# Design review: a nanobody against an archaeal cyclophilin TM1367-like protein

Target sequence: MTGLRVHVGDEALTAAWVEGAPETRAALDAALPLSGDAHRWGDELYVDVPVAVGPEDASASVPVGAVAYWPAGPALCLFWGPTPASSGQEPRAASPVTLVGRLDDPDALAALDPPGGVSVRVERRD

Starting nanobody (VHH) sequence: DVQLVESGGGSVQAGGSLRLSCAASGRTSGIFLMAWFRQAPGKEREFVVAINLRVGITSYADSVKGRFTISVDNAKDTVYLQMNSLKPEDTAVYYCAALWLDAETHNITQYWGLGTQVTVSS

Computed backbone of the complex, before any changes:
Amino acid sequence: MTGLRVHVGDEALTAAWVEGAPETRAALDAALPLSGDAHRWGDELYVDVPVAVGPEDASASVPVGAVAYWPAGPALCLFWGPTPASSGQEPRAASPVTLVGRLDDPDALAALDPPGGVSVRVERRD
Amino acid sequence: DVQLVESGGGSVQAGGSLRLSCAASGRTSGIFLMAWFRQAPGKEREFVVAINLRVGITSYADSVKGRFTISVDNAKDTVYLQMNSLKPEDTAVYYCAALWLDAETHNITQYWGLGTQVTVSS
Repeated sequence: MTGLRVHVGDEALTAAWVEGAPETRAALDAALPLSGDAHRWGDELYVDVPVAVGPEDASASVPVGAVAYWPAGPALCLFWGPTPASSGQEPRAASPVTLVGRLDDPDALAALDPPGGVSVRVERRD
Repeated sequence: DVQLVESGGGSVQAGGSLRLSCAASGRTSGIFLMAWFRQAPGKEREFVVAINLRVGITSYADSVKGRFTISVDNAKDTVYLQMNSLKPEDTAVYYCAALWLDAETHNITQYWGLGTQVTVSS
């Protein structure tokens, strides 16, 4: 698996899978393509996914550009900056998430500043 | 708006049990997730457990798995936290939180209770 193509509205973004969380990555890959209307929470979007796995090395703190699985949703999340749960500039989820990928260019998502309700589609890159 | 009121805190010896309640009131139909967090003196608030009210999925912090159980009474808009095998390390103020979804805007709002003290003595 090389990576993901993430469509946010009319913009196409790319992401790479991380090395960890093999069980979660496999479950998400098996469910691709994924799509839905996203919910916005600070500098985070998430879309519901039909994937039910437990947390896998989960943390509430994630790096800028994180693509993460949220077991409590269940949902796939995109982070590009602080959320209402953050105490500084680092992205922070409302509850622990499993990091599964990194956006290649999170600044593109930040510049887009997508509203809640934006259409998100995630598919395999190649 | 939404208001969250915790109850059931208190003092207990190590190995004992307590049951916390969180009653939600106000515009509760938008709540899709309820959670417990805790904060010990001098530490940052940490996640304990969450339940997604739409699908019933629960998620526990590793430190409480097997000892704590979250449950819901939908008729009363109340969630409970059953805490068993309590340890001194569980001493904290326990806060209820809720995530509220605005169906029109797809925006999320987080609400917090005022907290209830749990003290576990050795």

The target was an archaeal cyclophilin TM1367-like domain-containing protein, possibly a single domain of it. The site combined strand residues, including His39, Arg40, Trp41, Tyr46, Asp48 and Trp70, with loops around Ala72, Pro84, Ala94 and Gly116.

In the starting model, the binder's CDR1 lay against target Trp70, and CDR2 reached Asp48 and the loop from Ala72 to Pro74. CDR3 ran along target His39 to Trp41, pairing its backbone with that of Arg40. Residues are numbered sequentially along each chain, without an antibody scheme.

All structures, and all verdicts on whether a swap helped, hurt or preserved binding, were computed rather than measured. Each design was built on and compared with the template, meaning the best design up to that point.

## The CDR3 contact with target His39

The first design made the swap Leu101Ile in CDR3, where the leucine rested against target His39. Owing to Leu101Ile, the complex was predicted to weaken greatly. No reliable binding arrangement emerged, so there were no new contacts to explain why a side chain of the same size did so poorly.

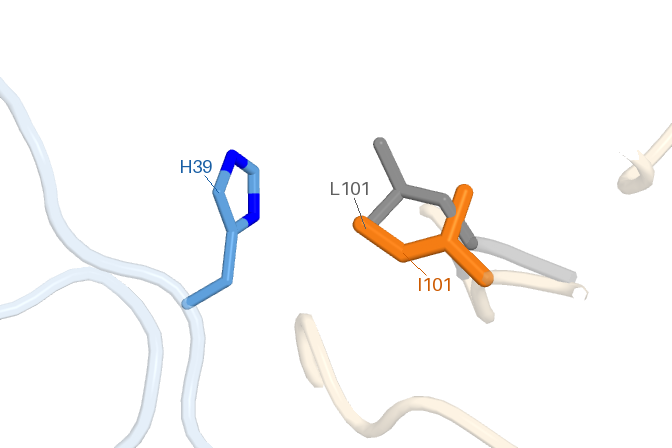
Leu101Ile beside target His39, with the old side chain in gray, the new one in orange and the target in blue. In every panel, a dashed line is a polar contact in that particular model; a bond that most other predictions lack is treated as absent in the text.

Leu101Val put a shorter, branched side chain in place of the same leucine against target His39. The predicted binding outlook was likely neutral, and the template kept its leucine. Valine only grazed His39, which suggested that full contact there was dispensable. Since valine branches next to the backbone just as isoleucine does, branching alone could not explain the previous result.

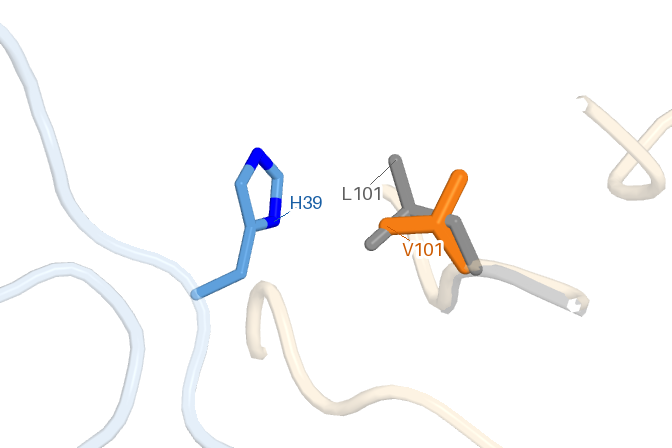
Leu101Val shown with target His39.

## CDR1 at target Trp70

Leu33Ala trimmed a CDR1 leucine that lay against target Trp70 and Ala72. Probably, by the prediction, this left the binder holding the target far less tightly. The complex could not be modelled with confidence, but a lone methyl group plausibly covered too little of the tryptophan ring.

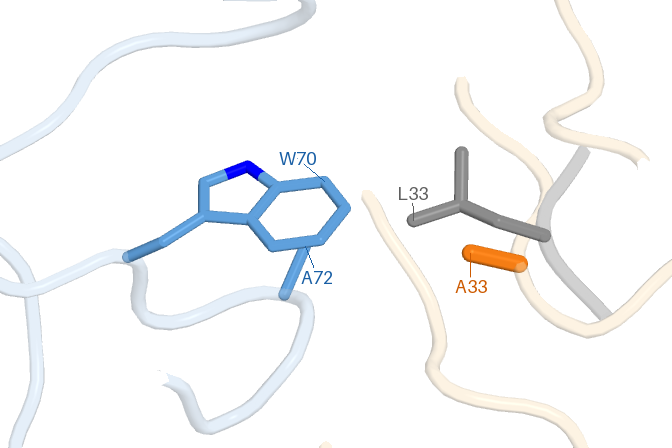
Leu33Ala shown with target Trp70 and Ala72.

Leu33Phe replaced that leucine, next to target Trp70 and Ala72, with an aromatic ring. Should this swap be made, the prediction ran, recognition of the target would improve greatly, and the design became the template. Phe33 met target Trp70 and Ala94, while binder Ile57 picked up Ala72. Binder Leu99 lost its contact with Trp70, and binder Arg54 its hydrogen bond to the target Gly73 backbone. A broad nonpolar ring apparently suited this patch well enough to outweigh those losses.

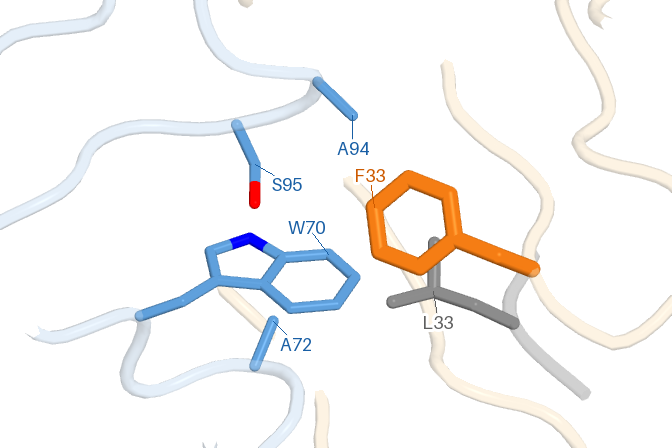
Leu33Phe among target Trp70, Ala72, Ala94 and Ser95.

## Nonpolar contacts around target Trp41 and Trp70

Leu99Thr changed a CDR3 leucine that, in the new template, leaned on target Trp41. What this variant did to predicted binding, relative to the template, was reduce it sharply. Threonine scarcely reached Trp41. Binder Arg45 gained a hydrogen bond to the target Ala85 backbone, but binder Glu44 came near the like charge of target Glu90. Lost nonpolar contact was the likely cost, perhaps compounded by that repulsion.

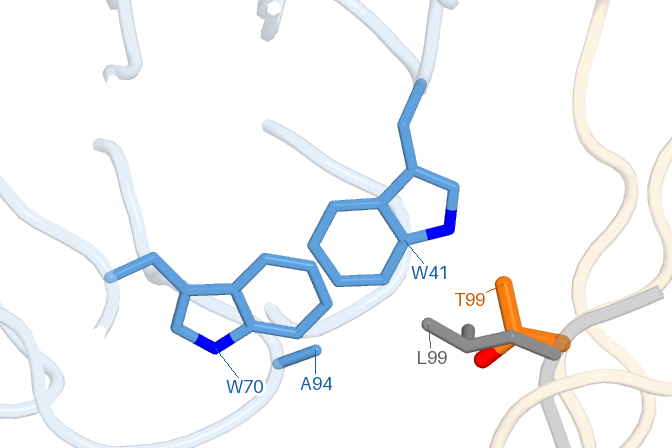
Leu99Thr shown with target Trp41, Trp70 and Ala94.

Ile57Leu moved the branch point of a CDR2 side chain that contacted target Ala72. The swap greatly weakened modelled binding. Leucine merely brushed target Pro71 and Pro74, although binder Leu99 regained target Trp70. With size and hydrophobicity essentially conserved, the fit to this target loop seemed to depend on the shape of isoleucine.

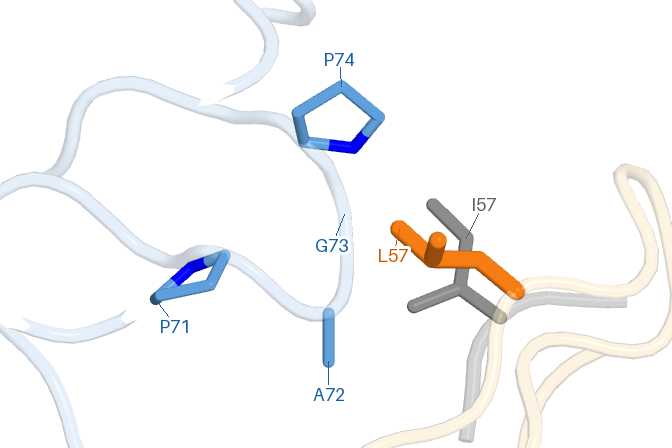
Ile57Leu beside the target loop from Pro71 to Pro74.

Ile108Phe enlarged a CDR3 residue that sat among target His39, Trp41 and Tyr46 and shared a backbone hydrogen bond with Arg40. Owing to this swap, the complex was expected to become much weaker. The binder could no longer be placed with any certainty. The ring may have been too bulky for a position held close to the target by backbone pairing.

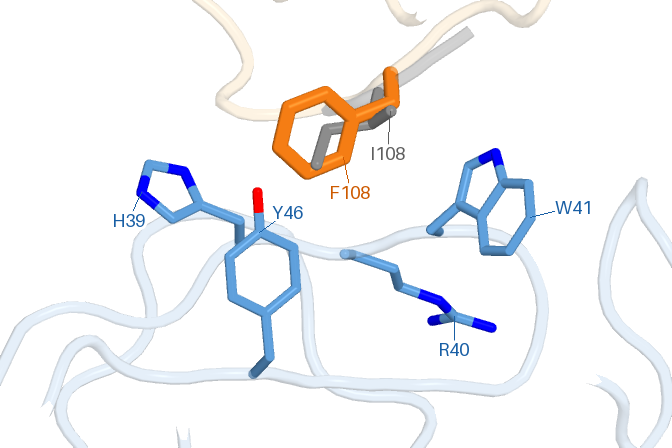
Ile108Phe among target His39, Arg40, Trp41 and Tyr46.

Phe33Tyr added a hydroxyl to the CDR1 ring lying against target Trp70 and Ala94. Its computed binding outlook was strongly negative. Tyrosine kept Trp70, traded Ala94 for Ala72 and formed a hydrogen bond to target Ser95. Binder Ile57 lost Ala72, while binder Leu99 returned to Trp70. Accommodating the hydroxyl probably shifted the ring and its neighbours, and the new hydrogen bond may not have repaid the cost of taking a polar group out of water.

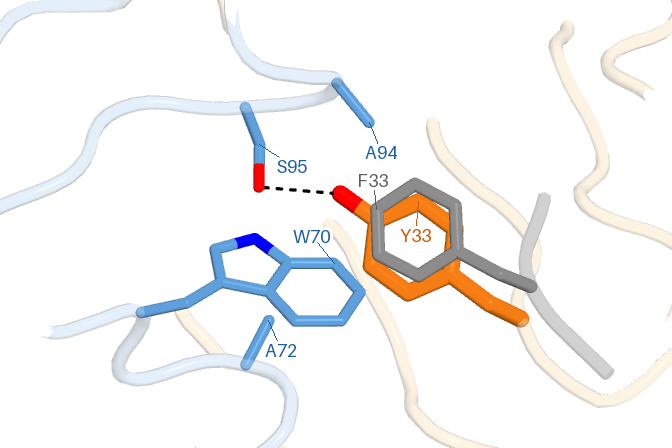
Phe33Tyr among target Trp70, Ala72, Ala94 and Ser95.

## Polar surfaces near target Gly116, Arg40, Asp48 and His39

Thr105Lys introduced a positive charge in CDR3, where threonine only skimmed target Gly116 and Gly117. The calculation indicated that this probably left the binder bound less tightly. Lysine made the same faint contacts, so these did not explain the loss.

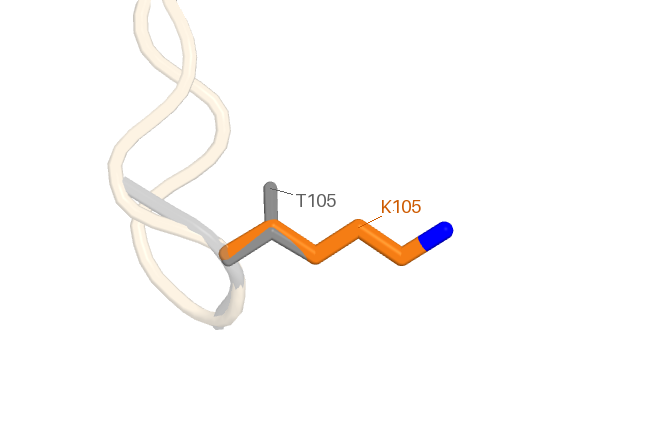
Close-up of Thr105Lys, with no target residue near enough to be drawn.

Asn107Ile placed a nonpolar side chain at a CDR3 position in light contact with target Arg40 and Gly116. Were this swap made, recognition of the target was predicted to continue about unaltered, and the template stayed as it was. Isoleucine retained only a glancing contact with Arg40, presumably too little for its hydrophobic surface to count.

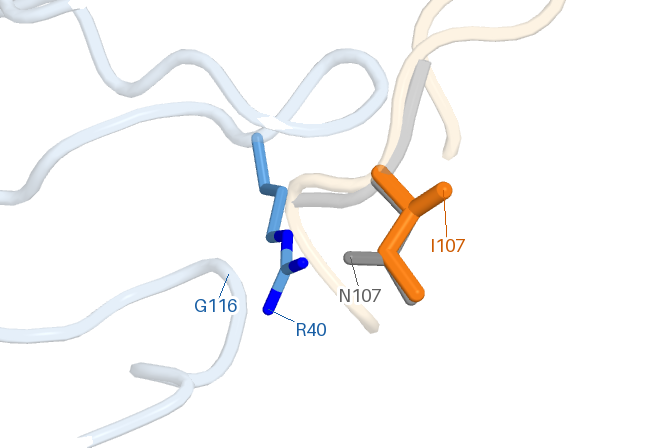
Asn107Ile shown with target Arg40 and Gly116.

Arg54Leu removed the CDR2 charge that formed a salt bridge with target Asp48. What the variant did to computed binding was essentially nothing, and it was not carried forward. Leucine found no lasting partner. Elsewhere, binder Glu44 gained a salt bridge with target Arg92, binder Asn107 bonded to the target Gly116 backbone, and binder Ile108 gained contact with target Arg40 while losing Tyr46. Either the original bridge was worth little, as exposed ones often are, or these adjustments offset its loss.

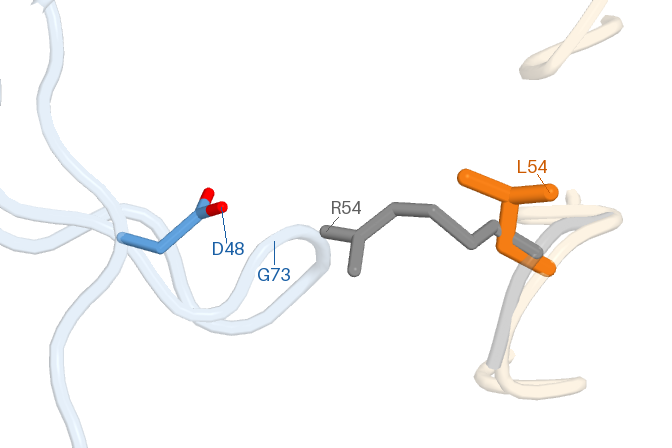
Leu replacing Arg in Arg54Leu, shown with target Asp48 and Gly73.

Leu101Phe brought an aromatic ring to the CDR3 position resting on target His39. The swap weakened predicted binding. Phenylalanine still contacted His39, but binder His106 no longer packed against it, and binder Arg54 recovered its hydrogen bond to the target Gly73 backbone. The larger ring may have competed with His106 for the same target surface, although size could not account for the earlier isoleucine result.

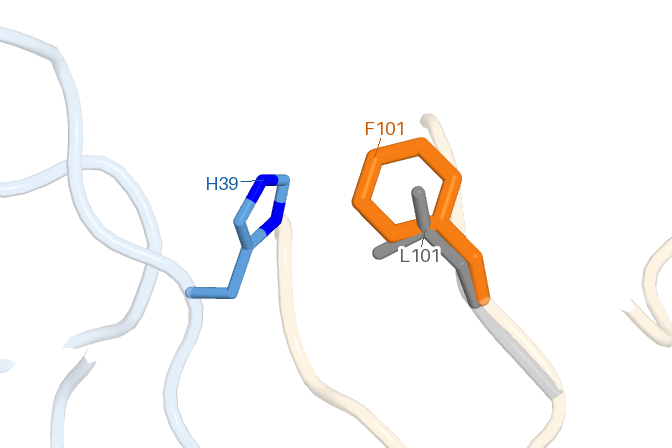
Leu101Phe shown with target His39.

Asn107Gln lengthened the CDR3 amide that lightly touched target Arg40 and Gly116. Owing to Asn107Gln, the modelled complex weakened. Glutamine actually lay more fully against Arg40, so the contacts offered no clear reason. Restraining a longer, flexible side chain may have cost more than the added contact returned.

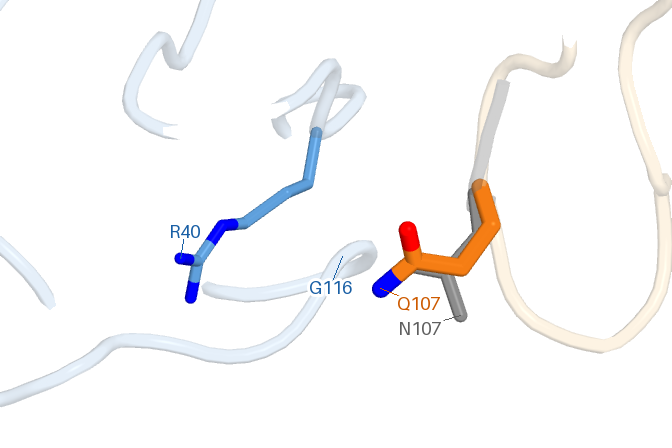
Asn107Gln shown with target Arg40 and Gly116.

## The target Trp41 and Tyr46 face and its rim

Ile108Val removed one methyl group from the CDR3 residue that touched target His39, Trp41 and Tyr46 and paired with the Arg40 backbone. Probably, according to the model, this left the binder bound more tightly, and the design became the template. Valine gave up His39 but kept Trp41, Tyr46 and the backbone bond, while binder Glu44 gained a salt bridge with target Arg92. Taken with the phenylalanine result, this suggested a cramped position where a smaller side chain settled more easily.

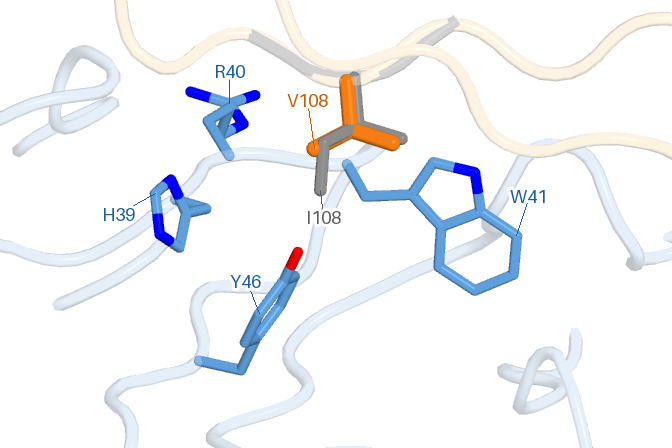
Ile108Val among target His39, Arg40, Trp41 and Tyr46.

Gln110Met replaced a CDR3 glutamine that, in this template, hydrogen-bonded to target Trp41 and rested on Pro84. The swap strengthened predicted binding and was carried into the template. Methionine lost the hydrogen bond but lay across target Trp41, Pro84 and Ala85. Those side chains present a largely nonpolar surface, which likely suited a flexible thioether better than an amide.

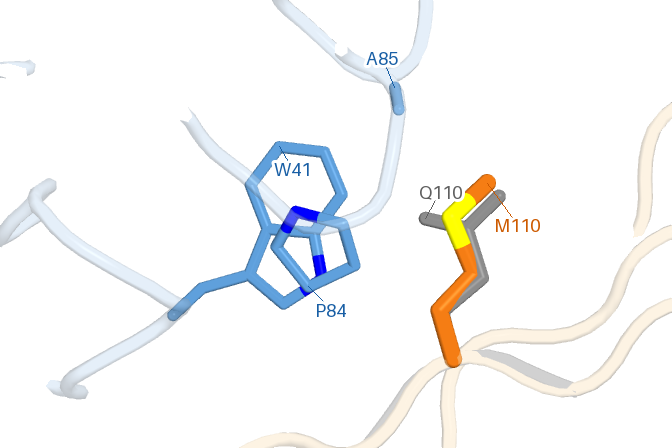
Gln110Met shown with target Trp41, Pro84 and Ala85.

Phe32Gly deleted a CDR1 side chain that by then made only marginal contact with target Tyr46 and Trp70. Should it be made, recognition of the target was expected to deteriorate. Glycine had no stable contact, and the CDR3 contacts changed too. Target His39 lost its packing with binder Leu101 and its hydrogen bond with binder His106, although binder Val108 gained target His39 and Arg40 and binder Asn107 bonded to the target Gly116 backbone. Phe32 may have braced the binder's own loops, or glycine may have made CDR1 too flexible.

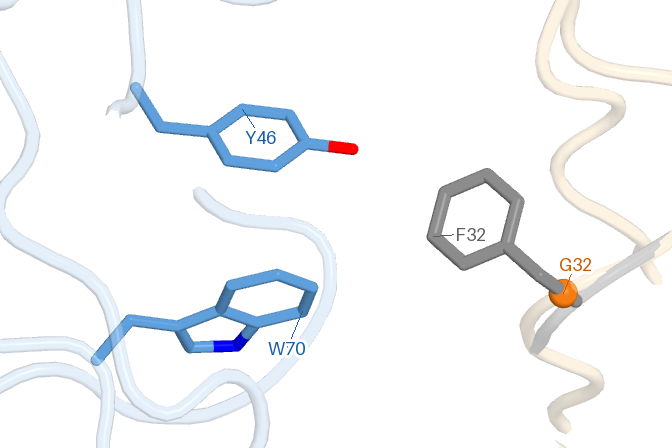
Phe32Gly shown with target Tyr46 and Trp70.

Asn107Thr put a small hydroxyl-bearing residue where the CDR3 asparagine grazed target Arg40 and Gly116. The modelled binding outlook was likely neutral, and asparagine was retained. Threonine just reached Arg40, much as isoleucine had, suggesting that these side chains contributed little directly.

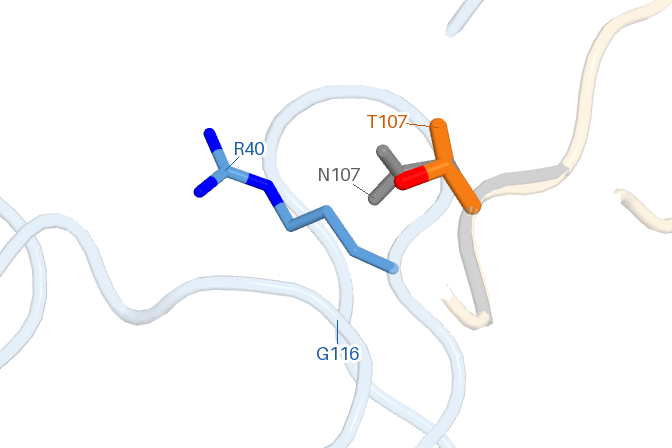
Asn107Thr shown with target Arg40 and Gly116.

## The interface as a whole

The best design was Leu33Phe+Ile108Val+Gln110Met. It was predicted to bind far better than the starting nanobody, and its interface was modelled with confidence.

Final sequence: DVQLVESGGGSVQAGGSLRLSCAASGRTSGIFFMAWFRQAPGKEREFVVAINLRVGITSYADSVKGRFTISVDNAKDTVYLQMNSLKPEDTAVYYCAALWLDAETHNVTMYWGLGTQVTVSS

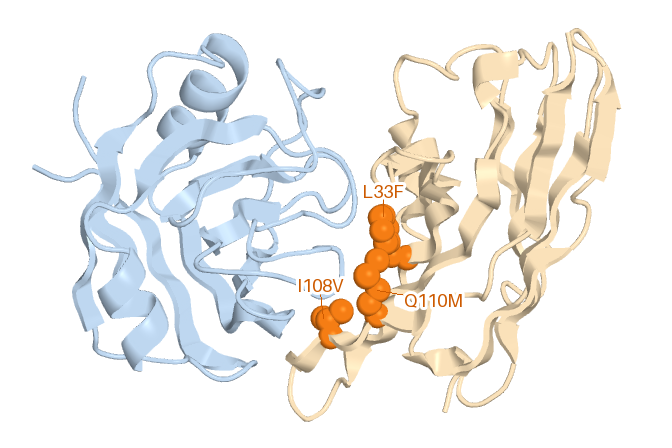
The whole final complex, with the target in pale blue, the binder in pale orange and the side chains of Leu33Phe+Ile108Val+Gln110Met as orange spheres.

The predictions favored closely fitted nonpolar side chains around two target tryptophans. At target Trp70 and Ala94, they preferred phenylalanine at binder position 33, with binder Ile57 covering nearby target Ala72. At target Trp41, they preferred leucine at binder position 99, a compact valine at 108 and a methionine at 110 that extended to target Pro84 and Ala85.

Other contacts framed these patches. Binder His106 and Val108 paired with the target Arg40 backbone, and binder His106 and Leu101 held target His39. Binder Asn52 bonded to the backbone of target Ala72 and Gly73. From the framework, Phe47 covered target Ser95 and Pro96, Glu44 paired with target Arg92, and Arg45 bonded to the target Ala85 backbone. Binder His106, Asn52 and the framework residues were never swapped, so their importance remained untested. Binder position 54 tolerated leucine, 101 valine, and 107 isoleucine or threonine, all without predicted gain.

On the binder, the predictions argued most strongly against alanine or tyrosine at 33, leucine at 57, threonine at 99, isoleucine at 101 and phenylalanine at 108. They also disfavored glycine at 32, phenylalanine at 101, lysine at 105 and glutamine at 107. Overall, they favored matching nonpolar shape to the target over adding a side-chain hydrogen bond or simply adding bulk.